Designing a nanobody against a TetR-like protein

The target is a TetR-like C-terminal domain-containing protein from Clostridium sp.

Target sequence, possibly a single domain: MDYTFIEKLKDAIRHCKIPLDTTSSEIEAHYCISFAISGCIGVIQKWLEDDMKTSPKNMAEITVKLL

Starting nanobody, numbered sequentially along the chain: DVQLVESGGGLVQAGGSLRLSCAASGFTFNTVLDYWGRQAPGKGREWVSGIVSNGGYTAYASSVKGRFTISRDNAKNTLYLQMNNLKPEDTALYYCVKLVLKFDEDTGTFYLEDYWGQGTQVTVSS

Predicted starting complex, target first:
């Protein structure tokens, strides 16, 4: 995994927001966080399975669209 | 509060083996990826091996495939790198990194944060 990919991914995710309203319960927030964690794991795993052929820039753009 | 400590480095002859450990403490957040990197003197950082946090996949740089094995002991919260058939080209400072997904309640946003150990030196003599 290229160091550049990690930095670009960190920057991209900082702009992603959970669509929670102000009345969301603590339980709902926990499920949203669990979903986001599993999604990130899945994206990274797929990228690794593909021998990291997708560029770090493109991976960051894809991840932002999904979150 | 959060800490990663590598150990197991040292001086070894070519063809030899070492096992690196990375002990994590203070983590209360879900990790996405654990990985090992290395940096040889005067060179940039190089990805070595990673394991996704659910344990479902491990990956290796082509230069180490078949010689290095990454593993994790969740009970001890420790990441390992078994290095076999070491070559002088493997000489580097080896460091572990934990990539963690966090949620900022004030802004309602996710962010990734990486935590780095200080590294452990591996020196392979010919």
């Amino acid at each position: 995994m290229d160091y550049t990919f990690i930095e670009k991914l960190k920057d991209a995710i900082r702009h992603c927001k959970i669509p929670l309203d102000t009345t969301s319960s603590e339980i709902e927030a926990h499920y949203c966080i669990s979903f986001a964690i599993s999604g990130c794991i899945g994206v990274i795993q797929k990228w690794l399975e593909d021998d990291m052929k997708t560029s770090p820039k493109n991976m960051a753009e894809i991840t932002v669209k999904l979150l | 509060d959060v800490q990663l400590v590598e150990s197991g480095g040292g001086l070894v002859q070519a063809g030899g083996s070492l096992r690196l450990s990375c002990a994590a403490s203070g983590f209360t957040f879900n990790t996405v990826l654990d990985y090992w990197g290395r940096q040889a003197p005067g060179k940039g950082r190089e990805w070595v091996s990673g394991i996704v946090s659910n344990g479902g996949y491990t990956a290796y740089a082509s230069s180490v495939k078949g010689r290095f094995t990454i593993s994790r002991d969740n009970a001890k919260n420790t990441l390992y790198l078994q290095m076999n058939n070491l070559k002088p080209e493997d000489t580097a400072l080896y460091y572990c990194v934990k990539l963690v997904l966090k949620f900022d309640e004030d802004t309602g946003t996710f962010y990734l944060e990486d935590y780095w150990g200080q590294g452990t030196q591996v020196t392979v003599s010919s």

Every structure and every effect on binding described here is computed, not measured.

Problem: What does phenylalanine in place of Tyr35 do in the binder's CDR1?

Solution: Predicted stability stays about the same. Tyrosine has no steady target contact. Phenylalanine reaches the target's Ile6, but binder Leu99 lets go of it, so one nonpolar contact replaces another. The starting sequence remains the working design.

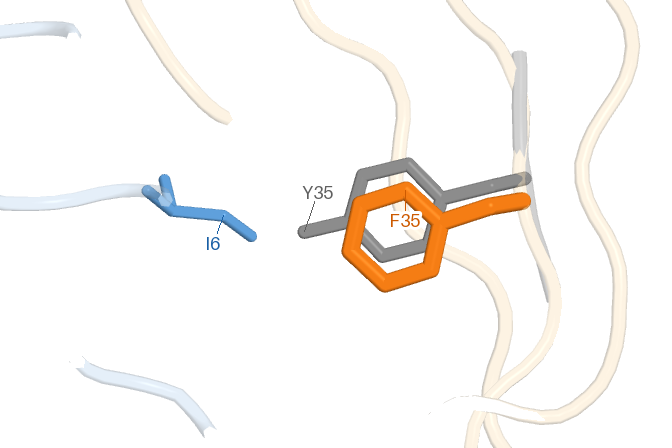
Phenylalanine in place of Tyr35 near Ile6, with the old side chain gray, the new one orange and target residues blue. Only one of the repeated predictions is pictured each time, with dashes for its possible hydrogen bonds; only those that persist from model to model count as bonds in the text.

Problem: How does glutamine fare in place of Val52, in CDR2?

Solution: It makes little predicted difference and is not kept. Valine rests against target Gln45, while glutamine also hydrogen-bonds to that residue's backbone and reaches Leu48. Binder CDR1 meanwhile trades contacts, losing Cys40 and Ile44 on the target, which may offset the gain.

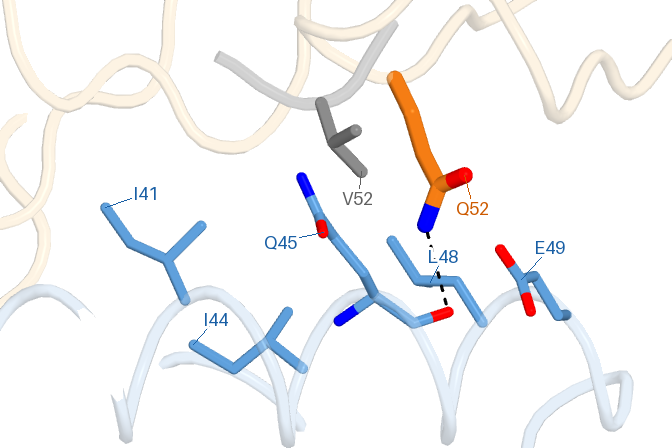
Glutamine in place of Val52, with target Gln45, Leu48 and their neighbors.

Problem: What follows from leucine in place of Phe110, in CDR3?

Solution: This change is predicted to stabilize the complex, and it enters the working design. Leucine keeps phenylalanine's contacts with target Ile18 and Ile33, gives up Ala36, and gains a backbone-to-backbone hydrogen bond with Cys16. The smaller side chain may sit more comfortably in this hydrophobic patch.

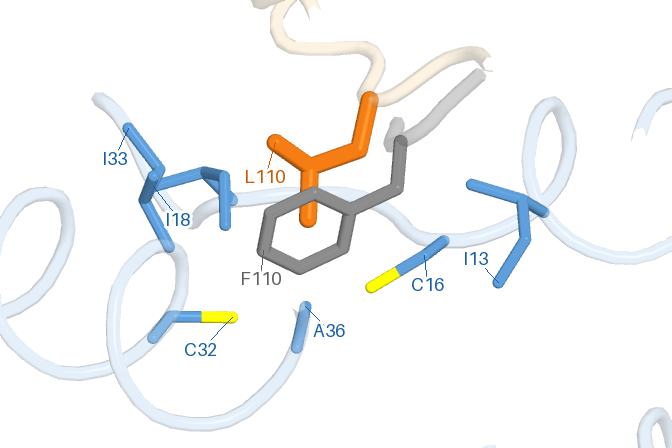
Leucine in place of Phe110, with target Cys16, Ile18, Ile33 and Ala36.

Problem: What about serine in place of Gly55, in CDR2?

Solution: The prediction hardly moves, so glycine stays. Serine hydrogen-bonds to target Gln45 where glycine has no steady contact, but binder Tyr111 loses touch with target Arg14.

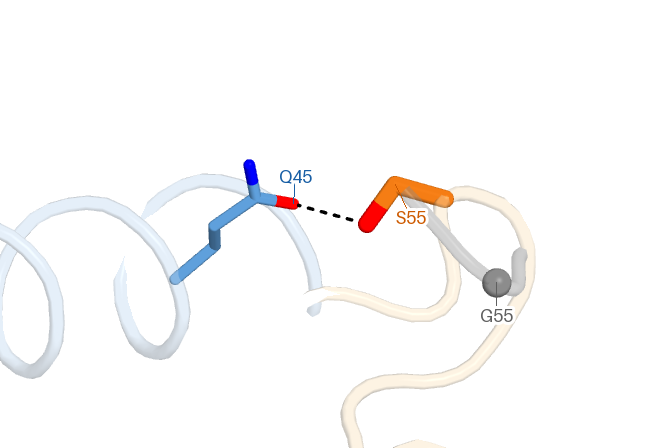
Serine in place of Gly55, beside target Gln45.

Problem: How does the complex respond to valine in place of Phe103, in CDR3?

Solution: Its computed stability is essentially unchanged. Both side chains lie against target Ile18 and Ile33, so a small hydrophobic residue seems sufficient in this setting. Phenylalanine is retained.

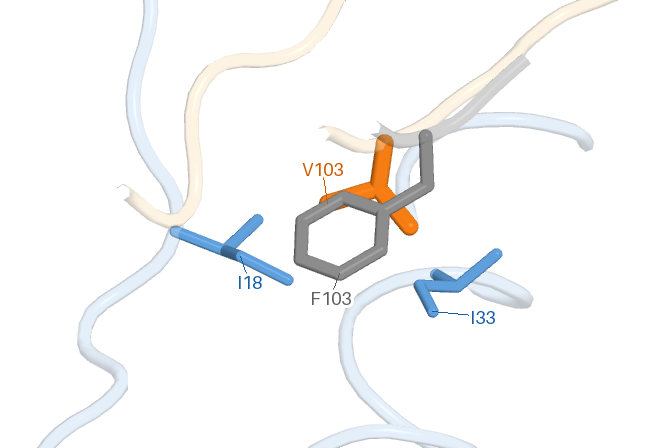
Valine in place of Phe103, with target Ile18 and Ile33.

Problem: What happens with serine in place of Tyr57, in CDR2?

Solution: The step is predicted to be neutral and is set aside. Tyrosine spans target Gln45, Leu48 and Glu49, whereas serine reaches only Glu49. Its neighbors may compensate, since binder Val52 picks up Leu48 and binder Ser53 hydrogen-bonds to Gln45.

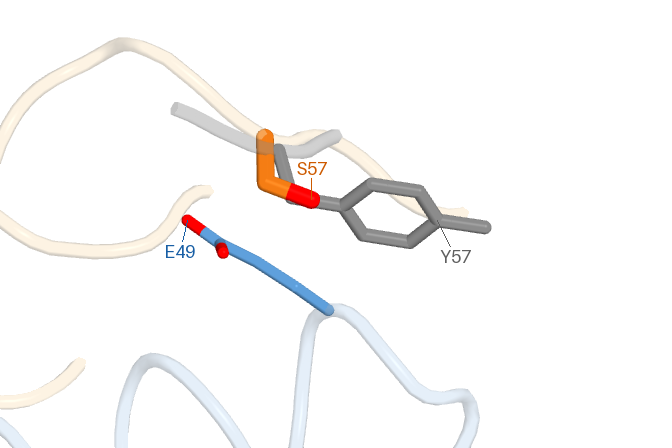
Serine in place of Tyr57 near target Glu49, with the old binder laid onto the new pose.

Problem: What does tyrosine bring in place of Glu105, in CDR3?

Solution: It is predicted to stabilize the complex and is carried forward. Glutamate has no steady partner, while tyrosine lies against target Ile33, plausibly because a ring covers nonpolar surface better than a carboxylate. Elsewhere, binder Asn30, Leu33 and Val52 gain contacts with target Ile41, Phe5 and Leu48, respectively. Binder Asp114 also no longer sits near the like-charged target Glu7, so the benefit may not be purely local.

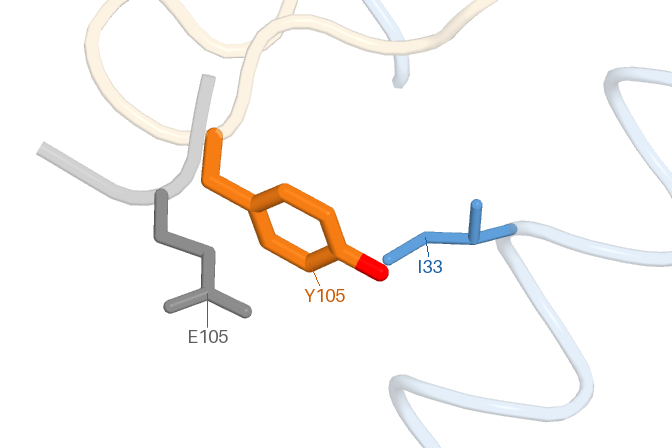
Tyrosine in place of Glu105, beside target Ile33.

Problem: What is the effect of asparagine in place of the binder's Leu110?

Solution: The complex is predicted to be destabilized, and leucine stays. In the working design, leucine touches target Ile18 and Cys40 and bonds through its backbone to Cys16. Asparagine loses all of this, touching only Ala36, and the binder shifts position. A polar amide probably suits these hydrophobic surroundings poorly.

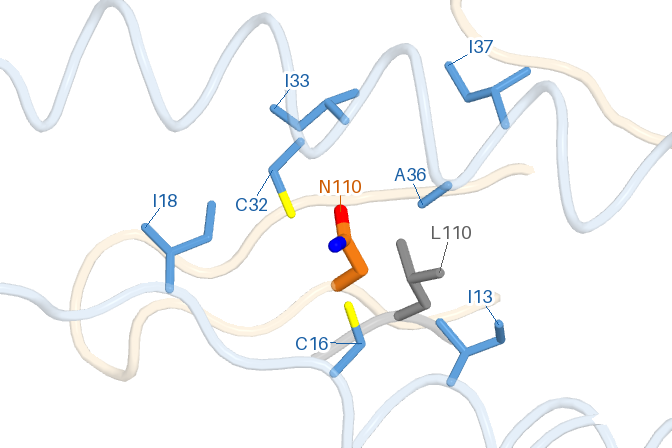
Asparagine in place of Leu110, with target Cys16, Ile18, Ala36 and their neighbors.

Problem: How does leucine do in place of the binder's Phe103?

Solution: The model predicts destabilization, so the change is dropped. Phenylalanine now reaches target Leu20 as well as Ile18 and Ile33. Leucine misses Leu20, and other binder contacts with target Cys40 and Lys17 lapse. The ring's added reach may explain why shrinking it matters here but did not with valine, which was tried before Tyr105 arrived.

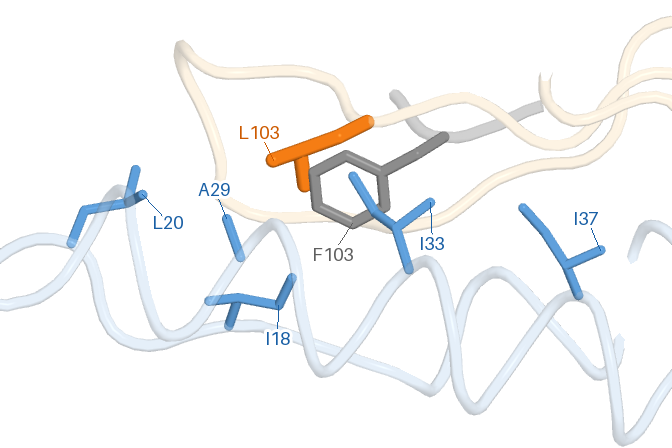
Leucine in place of Phe103, with target Ile18, Leu20 and Ile33.

Problem: With Tyr105 present, what does phenylalanine do in place of the binder's Leu110?

Solution: Restoring it is predicted to destabilize the complex, so leucine remains. Phenylalanine keeps the backbone bond to target Cys16 and the contacts with Ile18 and Cys40, and even adds Ala36 and Ile37. The contacts do not explain the loss, though crowding could. Evidently that hydrogen bond alone does not account for leucine's advantage.

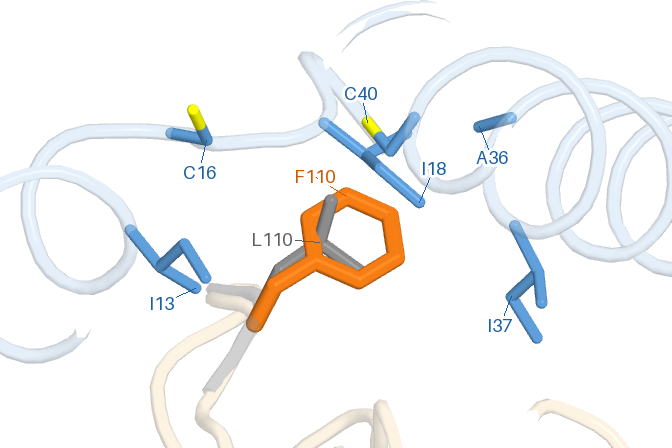
Phenylalanine in place of Leu110, with target Cys16, Ile18, Ala36, Ile37 and Cys40.

Problem: What comes of serine in place of the binder's Phe103?

Solution: This step is predicted to destabilize the complex and is discarded. Serine only grazes target Ile18, Ile33 and Ile37 and misses Leu20, while binder Thr109 loses target Lys17. It is probably too small and polar to cover the patch beneath the ring.

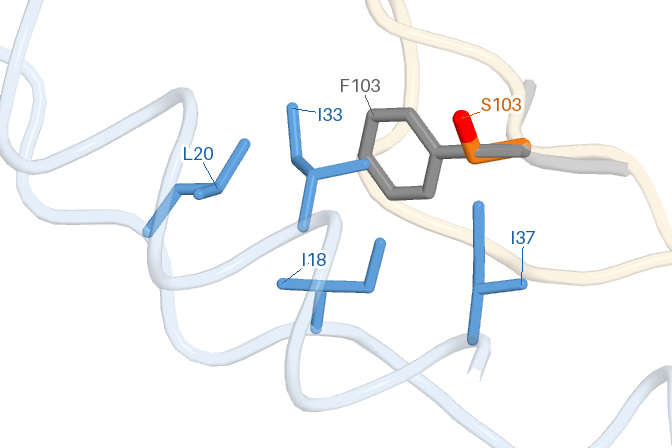
Serine in place of Phe103, with target Ile18, Leu20, Ile33 and Ile37.

Problem: How does valine compare in place of the binder's Tyr57?

Solution: It destabilizes the modelled complex, and tyrosine is kept. Tyrosine now touches target Leu48 and Glu49 and hydrogen-bonds to Asp51, while valine retains only Glu49. Serine was tolerated earlier, perhaps because there was no Asp51 bond to lose and neighboring residues filled in.

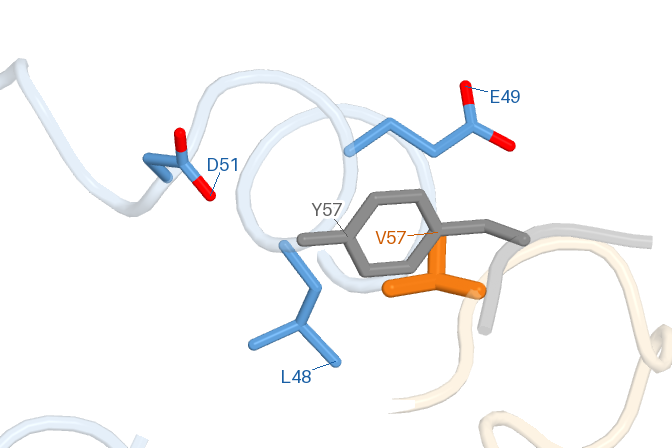
Valine in place of Tyr57, with target Leu48, Glu49 and Asp51.

Problem: And methionine in place of the binder's Leu110?

Solution: Predicted stability holds level, leaving the working design as it is. Methionine preserves the bond to target Cys16 and the contacts with Ile18 and Cys40, and adds Ile37. A flexible aliphatic chain appears to fit about as well as leucine.

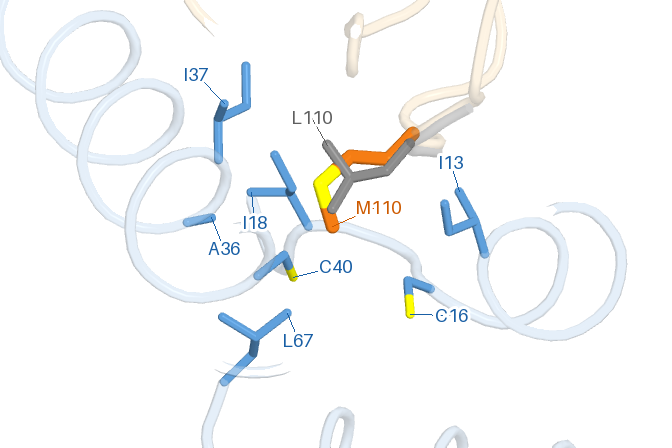
Methionine in place of Leu110, with target Cys16, Ile18, Ile37 and Cys40.

Problem: What results from methionine in place of Asn30, in CDR1?

Solution: Destabilization is predicted, so asparagine stays. It touches both Ile37 and Ile41 on the target, but methionine keeps only Ile41. Shape may matter more here than hydrophobicity.

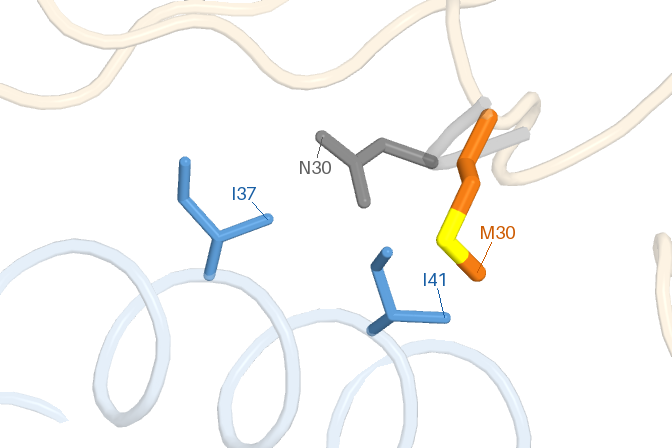
Methionine in place of Asn30, with target Ile37 and Ile41.

Problem: What does serine do in place of Thr109, in CDR3?

Solution: The predicted effect is negligible, and threonine remains. Threonine rests against target Cys16 and Lys17, while serine merely brushes them and Arg14. A new backbone hydrogen bond between binder Thr107 and target Lys17 may make up the difference.

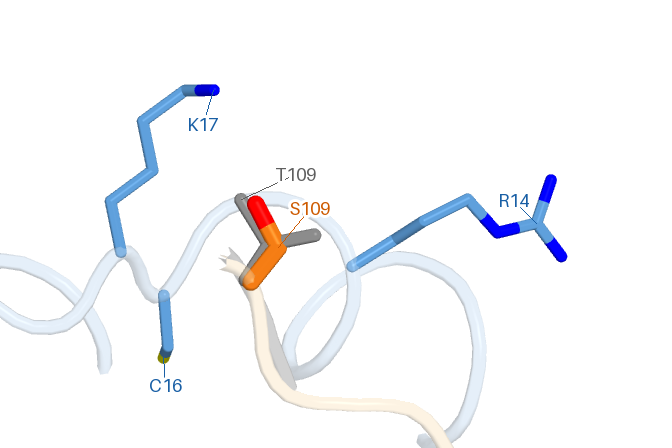
Serine in place of Thr109, with target Arg14, Cys16 and Lys17.

Problem: How does methionine behave in place of Leu33, in CDR1?

Solution: It is predicted to leave stability much as it was, and is not adopted. The side chain exchanges target Phe5 for Leu48, one hydrophobic partner for another, while binder Leu99 loses target Ile6.

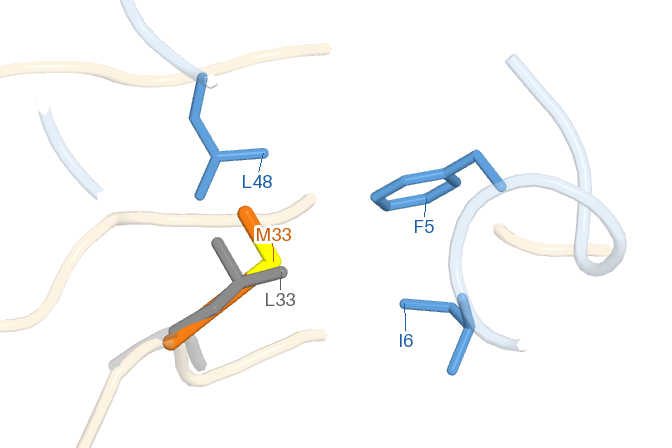
Methionine in place of Leu33, with target Phe5, Ile6 and Leu48.

Problem: What happens with alanine in place of the binder's Gly55?

Solution: The change is predicted to destabilize the complex, so glycine stays. Neither residue has a steady target contact, but binder Asn30 loses target Ile41, Val52 loses Leu48, and Tyr57 loses its bond to Asp51. The methyl group may disturb the loop without offering the hydrogen bond that serine did.

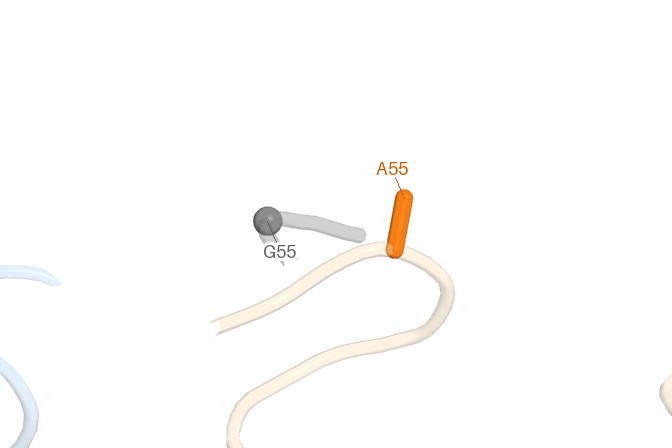
Alanine in place of Gly55, with the old binder laid onto the new pose and no target residue near enough to draw.

Problem: What does asparagine do in place of the binder's Val52?

Solution: It is predicted to stabilize the complex and joins the working design. Valine touches target Leu48, whereas asparagine nestles against Gln45 and hydrogen-bonds to it, as binder Asn54 gives up its own bond there. Binder Tyr57 trades target Glu49 for Met52. In CDR3, Asp104 gains a salt bridge with target Arg14, and Thr107 a backbone bond with Lys17. Glutamine also bonded to Gln45, in an earlier design and without benefit, so the shorter amide's geometry or these distant gains may be what counts.

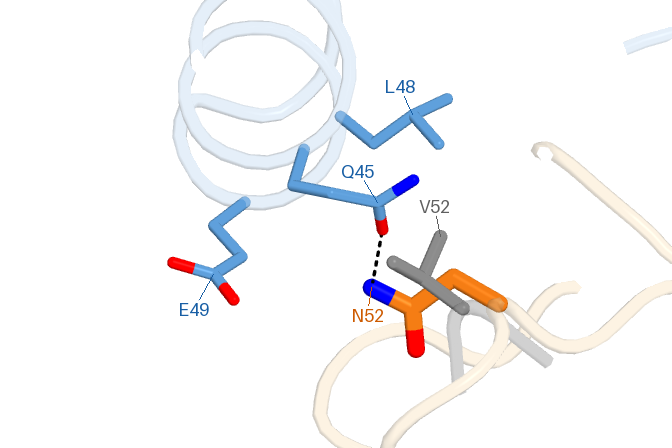
Asparagine in place of Val52, with target Gln45, Leu48 and Glu49.

The best design overall carries Asn52, Tyr105 and Leu110. It is predicted to form a far more stable complex than the starting nanobody, although its modelled interface is only moderately certain.

Final sequence: DVQLVESGGGLVQAGGSLRLSCAASGFTFNTVLDYWGRQAPGKGREWVSGINSNGGYTAYASSVKGRFTISRDNAKNTLYLQMNNLKPEDTALYYCVKLVLKFDYDTGTLYLEDYWGQGTQVTVSS

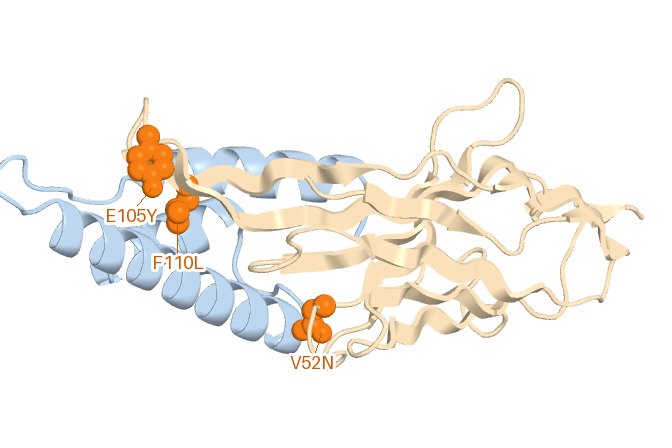
The whole final complex, with the target pale blue, the binder pale orange and the changed side chains as orange spheres.

The predictions favor a binder whose CDR3 covers the target's hydrophobic patch around Ile18, Leu20, Ile33 and Cys40. That means leucine or methionine at binder position 110, phenylalanine at 103 and tyrosine at 105. In the final model, backbone hydrogen bonds to target Cys16, Lys17 and Ile18 secure this loop, flanked by salt bridges from binder Asp104 and Asp114 to target Arg14 and Lys10. Elsewhere on the binder, the predictions favor asparagine at 52 facing target Gln45, tyrosine at 57 over Leu48, and asparagine at 30 against Ile37 and Ile41. They disfavor phenylalanine or asparagine at 110, leucine or serine at 103, valine at 57, methionine at 30 and alanine at 55.